A leucine in a loop of the target, large ribosomal subunit protein uL24 from Buchnera aphidicola subsp. Acyrthosiphon pisum, offers a binder both a hydrophobic side chain to cover and a backbone to hydrogen-bond with. The binder here is a 121-residue nanobody. All structures and binding effects described are computed, and none has been measured.

Target sequence: MALKLRRNDSVVILTGKDKGKTGIIKNILSLNQVIVKGLNLIKKHQKPVPSQNKSGGIIEKEAPIHISNIAILNPESNKADRIGFRFEEGRKVRFFKSTGKTIQ

Starting nanobody: QVQLQESGGGLVQPGGSLRLSCAASGFTLSDGNSSWVRQAPGEGREWVSTILGSDGETYYADSVEGRFTIARDNVKNTLYLLMDSLKSDDTAVYYCARLAWLEDGDIKFYWGQGTQVTVSS

Numbering runs sequentially along each chain and follows no antibody scheme. That leucine, target Leu29, meets the nanobody's Ser35 in binding loop CDR1, Trp47 in the framework, and Thr50 and Tyr59 in CDR2. CDR3 reaches target residues including Ile28, Leu31 and Arg6. Each trial alters the best design so far, initially the starting nanobody, and is judged against it.

Trial 1. Is the Thr50Arg variant worth synthesizing for tighter binding?

Prediction: No, it probably binds far worse. Thr50 rests against target Leu29 and hydrogen-bonds to its backbone. With arginine, no reliable bound structure emerges, which suggests that a long, charged side chain cannot fit this spot. Thr50 stays.

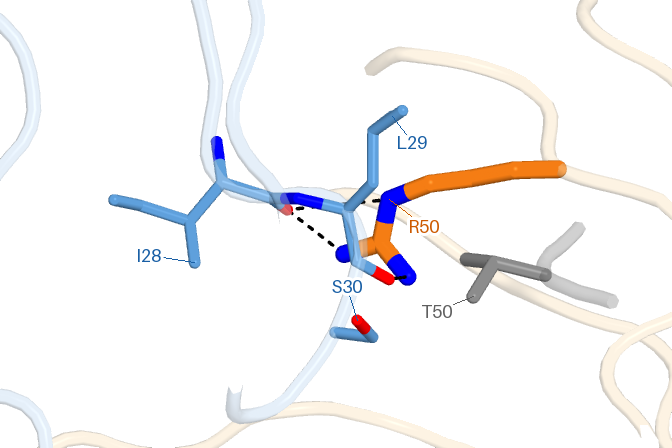
Thr50Arg beside target Ile28, Leu29 and Ser30, with the old side chain gray, the new one orange and target residues blue. Here and below, any dashes link polar atoms that lie close in one sampled model; the text counts only contacts that most of the models share.

Trial 2. Is it true that Asp104Trp would leave binding unaffected?

Prediction: Yes, essentially unaffected. In CDR3, Asp104 only grazes target Lys92, while tryptophan lies against target Arg91. An aromatic ring can pair well with arginine, but this contact brings no evident benefit, and Asp104 stays.

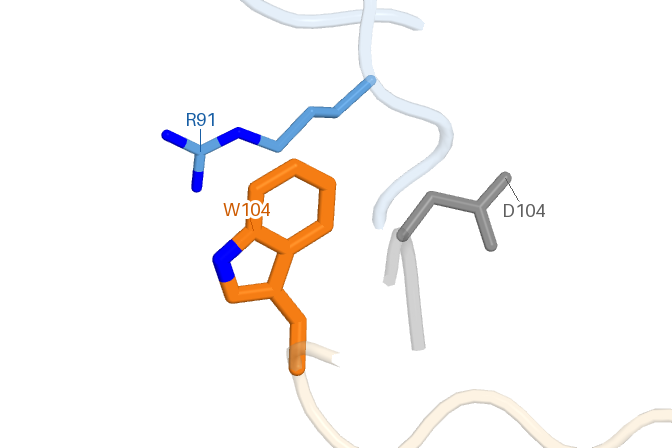
Asp104Trp near target Arg91, with the old binder laid onto the new pose.

Trial 3. How does the Tyr59Arg variant bind compared with the best design so far?

Prediction: It binds far more weakly. Tyr59 covers target Leu29, Ile35 and Lys61, whereas the arginine variant cannot be placed with confidence. A flat ring probably suits this largely nonpolar patch better than a positive charge beside a lysine. Tyr59 is retained.

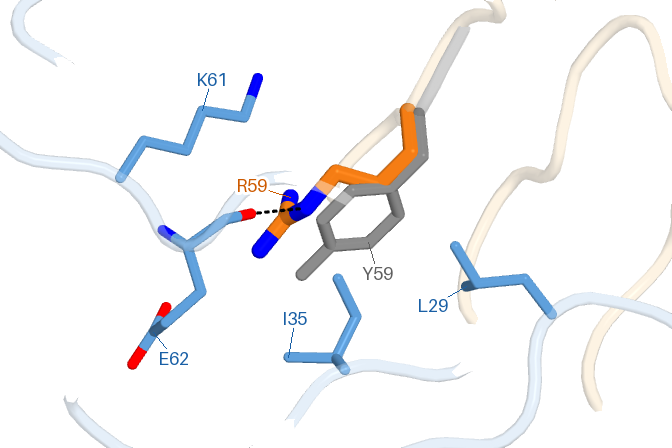
Tyr59Arg with target Leu29, Ile35, Lys61 and Glu62.

Trial 4. Does Asn33Trp + Asp106Gln favor or disfavor binding?

Prediction: It strongly disfavors binding. Asn33 in CDR1 hydrogen-bonds to the backbone of target Ile28, and Asp106 in CDR3 forms salt bridges with target Arg6 and Lys92. The variant yields no dependable complex and is set aside. Added bulk, lost charge or both could be responsible.

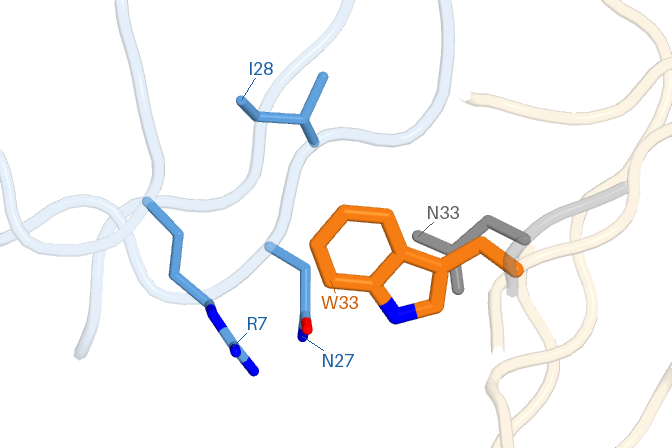
Asn33Trp with target Arg7, Asn27 and Ile28.

Trial 5. Is the Leu99Ile + Asp106Glu variant a poorer binder than the best design so far?

Prediction: No, it is a better binder. In CDR3, Leu99 leans on target Ile28, whereas Ile99 meets target Leu29. Glu106 gives up the aspartate's salt bridges and only brushes target Arg6. Elsewhere, Asn33 gains a hydrogen bond to target Asn27, and Tyr59 reaches target Pro64. Better packing may outweigh the lost charge pairs, though neither substitution can be credited alone. Both are carried forward.

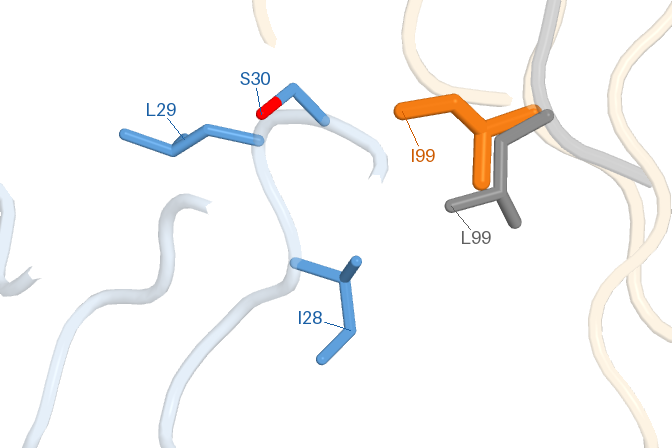
Leu99Ile with target Ile28, Leu29 and Ser30.

Trial 6. Is the Glu106Tyr variant worth making if the goal is tighter binding?

Prediction: No, it probably binds worse. Glu106 hardly meets target Arg6, while tyrosine lies against target Arg6, Phe85 and Lys92. The added contacts do not explain the decline, although losing a negative charge near basic residues might. Glu106 stays.

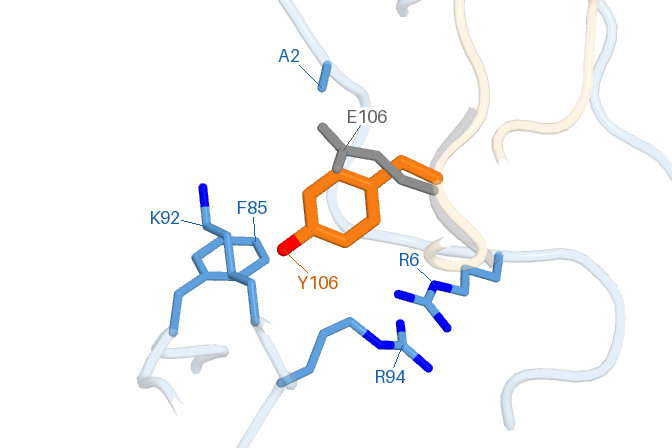
Glu106Tyr with target Ala2, Arg6, Phe85, Lys92 and Arg94.

Trial 7. Would Ile99Leu + Asp104Tyr leave binding unaffected?

Prediction: No, binding would drop. Position 99 trades target Leu29 for Ile28 and Ser30. Where Asp104 only skims target Arg91, tyrosine settles against it and hydrogen-bonds through its own backbone to target Arg6. Losing the Leu29 contact is a plausible cause, but the pair does not isolate it. Neither substitution is kept.

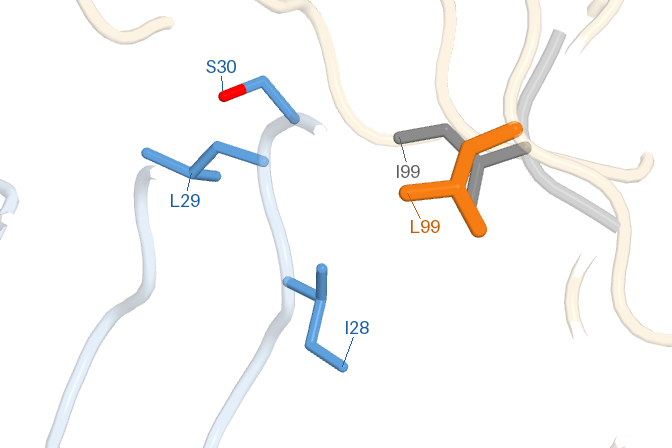
Ile99Leu with target Ile28, Leu29 and Ser30.

Trial 8. How does the Glu57Arg variant compare with the best design so far?

Prediction: It binds much more weakly. Glu57 in CDR2 lies along target Lys61 and forms a salt bridge with it, while arginine finds no lasting contact. Framework Trp111 also loses target Leu31, although Glu106 gains a salt bridge to target Lys92. Reversing the charge likely turns attraction to Lys61 into repulsion. Glu57 stays.

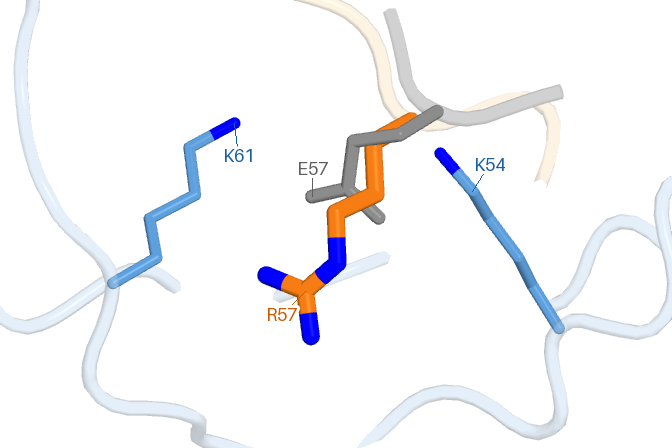
Glu57Arg with target Lys54 and Lys61.

Trial 9. Does Thr58Tyr favor or disfavor binding?

Prediction: It does neither. Threonine and tyrosine at this CDR2 position each hydrogen-bond to target Lys61 through the nanobody's backbone, which probably explains why the larger side chain matters so little. Thr58 is retained.

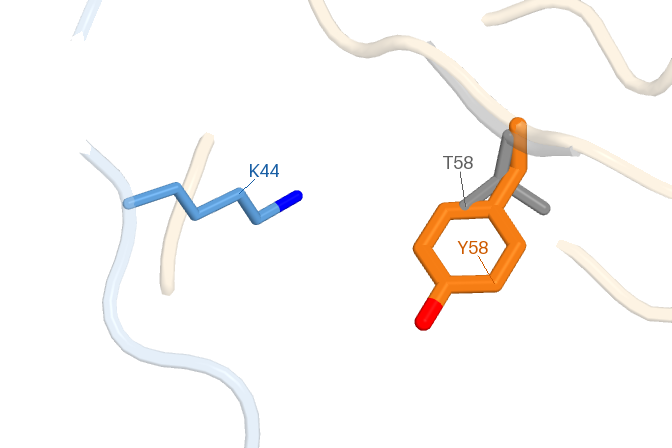
Thr58Tyr near target Lys44.

Trial 10. Is the Ile107Val variant a poorer binder than the best design so far?

Prediction: No, it is a better binder. Ile107 in CDR3 contacts target Ile28. Valine keeps that contact and adds target Leu3, although Ser35 loses its hydrogen bond to the backbone of target Leu29. A side chain shorter by one carbon may let the loop settle more comfortably. Val107 is carried forward.

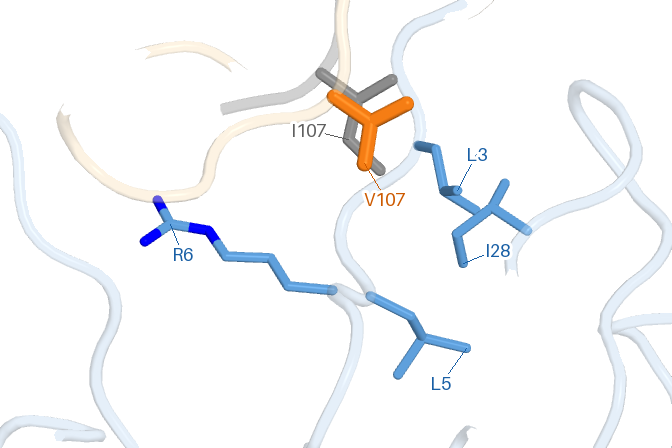
Ile107Val with target Leu3, Leu5, Arg6 and Ile28.

Trial 11. Is the Asn33Val variant worth synthesizing for tighter binding?

Prediction: No, it probably binds worse. Asn33 hydrogen-bonds to target Asn27 and the backbone of target Ile28. Valine's side chain cannot, and it makes only glancing contact with target Ile28 and Leu29. Ile99 gains target Ser30, but Val107 loses target Ile28. This position appears to need a polar group, and Asn33 stays.

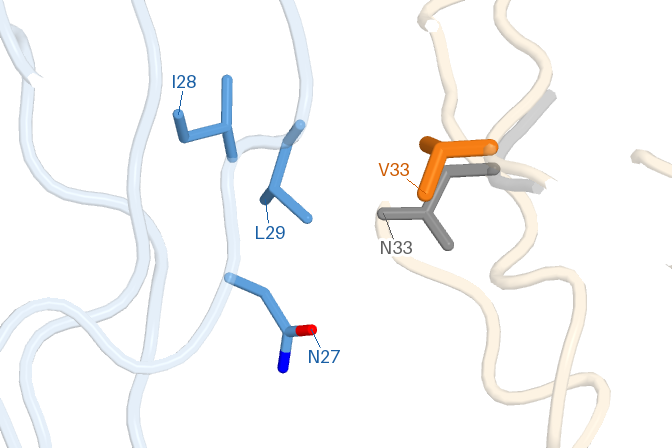
Asn33Val with target Asn27, Ile28 and Leu29.

Trial 12. Is it true that Thr50Gln would leave binding unaffected?

Prediction: No, binding would drop sharply. Thr50 both touches target Leu29 and bonds to its backbone, while the glutamine variant has no convincing bound arrangement. Since neutral glutamine fares as badly as arginine, excess length is a likelier problem than charge alone. Thr50 is kept.

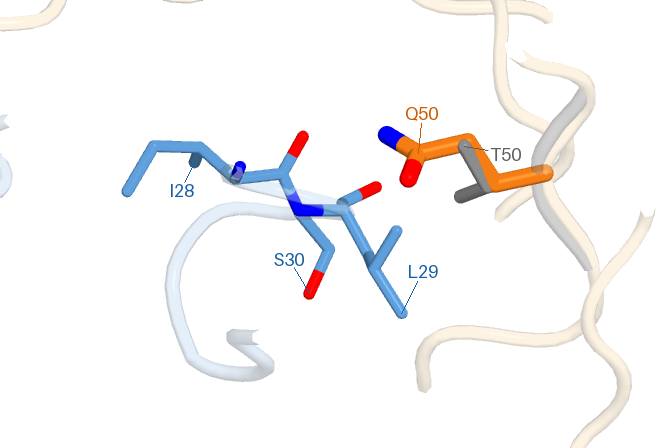
Thr50Gln with target Ile28, Leu29 and Ser30, the variant laid onto the earlier design's pose.

Trial 13. How does the Leu52Phe + Ile99Leu variant bind compared with the best design so far?

Prediction: It binds far more weakly. Leu52 in CDR2 rests on target Asn27, and Ile99 on target Leu29, but the variant's placement is too uncertain to assign contacts. Other designs dock with Leu99, so crowding by phenylalanine is a reasonable suspicion, though it is not tested alone. Both substitutions are dropped.

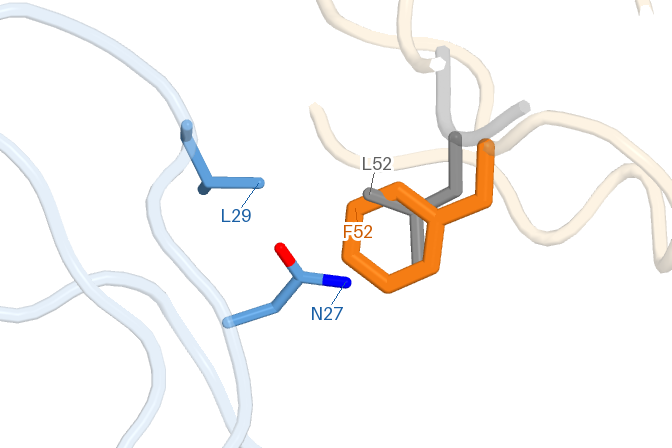
Leu52Phe with target Asn27 and Leu29.

Trial 14. Does Ile99Arg favor or disfavor binding?

Prediction: It strongly disfavors binding. Arginine contacts target Ile28 in place of Leu29. Along CDR3, Trp101 leaves target Arg7, Val107 leaves target Ile28, and Asp104 loses a backbone hydrogen bond to target Arg6. Ser35 regains its bond to target Leu29, and Glu106 packs and pairs with target Lys92, apparently without compensating. A long, charged residue at this hydrophobic spot probably unsettles the loop. Ile99 stays.

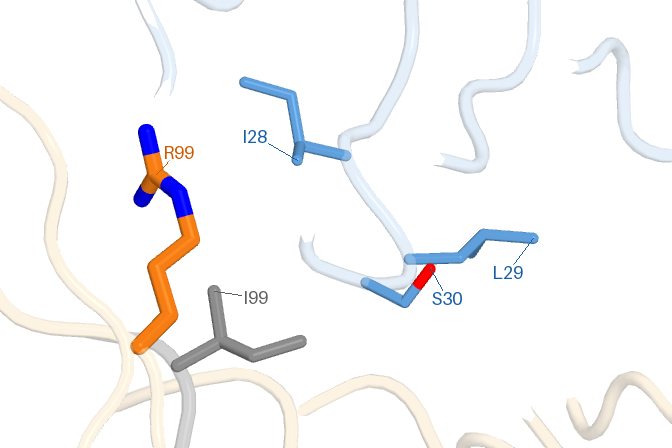
Ile99Arg with target Ile28, Leu29 and Ser30.

Trial 15. Is the Tyr59Trp + Gly105Arg variant a poorer binder than the best design so far?

Prediction: Yes, a much poorer binder. Like tyrosine, tryptophan covers target Leu29, Ile35, Lys61 and Pro64. In CDR3, Gly105 scarcely meets target Arg6, whereas Arg105 hydrogen-bonds to it through the nanobody's backbone and also bonds to the backbone of target Gln104. However, Asn33, Asp104 and Val107 lose their contacts with target Asn27, Arg6 and Ile28, respectively. The larger ring or the loss of flexible glycine may distort the fit. Neither is kept.

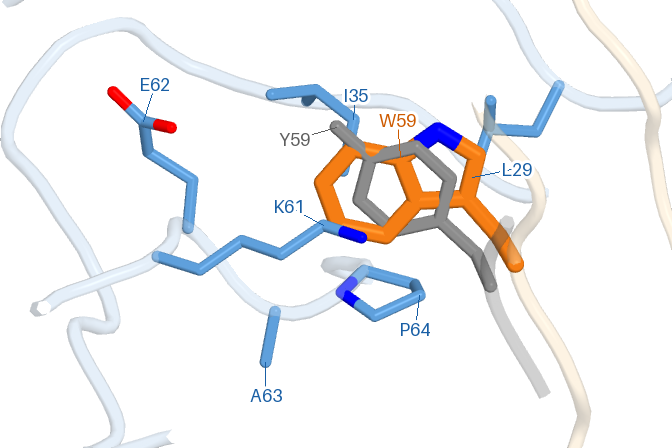
Tyr59Trp with target Leu29, Ile35, Lys61, Glu62, Ala63 and Pro64.

Trial 16. Is the Trp101Glu variant worth making if the goal is tighter binding?

Prediction: Yes, it likely binds better. Trp101 in CDR3 lies against target Arg7 and Ile28. Glutamate gives up Ile28 but stays against Arg7 and adds a salt bridge to it. Matching that charge seems to outweigh both the reduced packing and the loss of Asn33's hydrogen bond to target Asn27. Glu101 is carried forward.

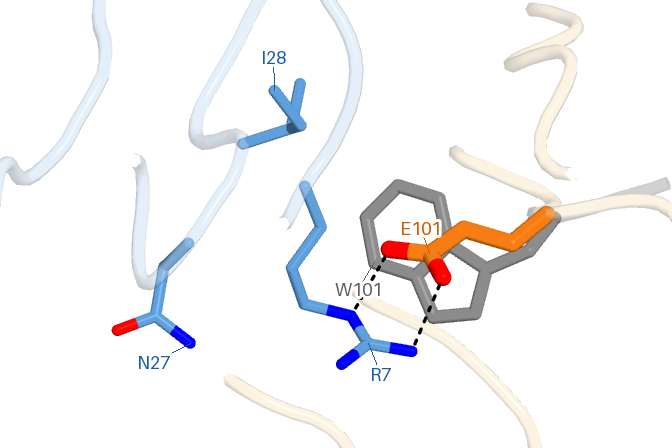
Trp101Glu with target Arg7, Asn27 and Ile28.

Trial 17. Would Tyr59Arg, made on the present design, leave binding unaffected?

Prediction: No, binding would drop. Arginine keeps the tyrosine's contacts with target Leu29, Ile35 and Lys61, forms a salt bridge with target Glu62 and hydrogen-bonds to that residue's backbone. Yet it loses target Pro64 and brings positive charge close to target Lys61, against which Glu57 no longer packs. As in trial 3, charge and shape probably suit this patch poorly. Tyr59 stays.

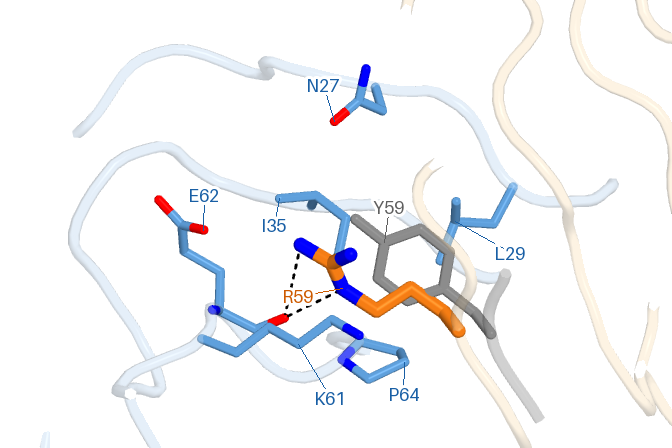
Tyr59Arg with target Asn27, Leu29, Ile35, Lys61, Glu62 and Pro64.

The best design overall carries Leu99Ile + Trp101Glu + Asp106Glu + Ile107Val. It is predicted to bind far better than the starting nanobody, and its interface is modelled with confidence.

Final nanobody: QVQLQESGGGLVQPGGSLRLSCAASGFTLSDGNSSWVRQAPGEGREWVSTILGSDGETYYADSVEGRFTIARDNVKNTLYLLMDSLKSDDTAVYYCARIAELEDGEVKFYWGQGTQVTVSS

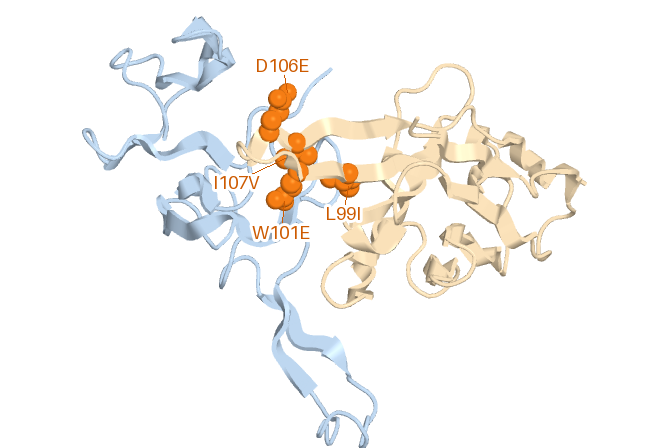
The whole final complex, with the target pale blue, the binder pale orange and side chains that differ from the start as orange spheres.

The predictions favor a binder that fits closely around target Ile28 and Leu29. Compact, branched hydrophobic residues suit nanobody positions 99 and 107, while small polar residues, Asn33 and Thr50, hydrogen-bond to the target's backbone there. Tyr59 supplies an uncharged ring across target Leu29, Ile35, Lys61 and Pro64, and Leu52 covers target Asn27. The nanobody's Trp47, Phe109 and Trp111 add aromatic packing along the target loop from Leu29 to Gln33, though no trial varies them.

Around this core, the predictions favor acidic side chains facing the target's basic ones: Glu57 for target Lys61 and Glu101 for target Arg7. Framework Glu65 also pairs with target Lys44, an untested contact. Positions 58 and 104, which bond through their backbones in the final complex, each tolerate an aromatic replacement in an earlier design without gaining from it.

The changes to avoid, by these predictions, are long side chains at nanobody position 50, arginine at 57, 59 or 99, a nonpolar residue at 33, and tyrosine at 106, even though it touches more of the target.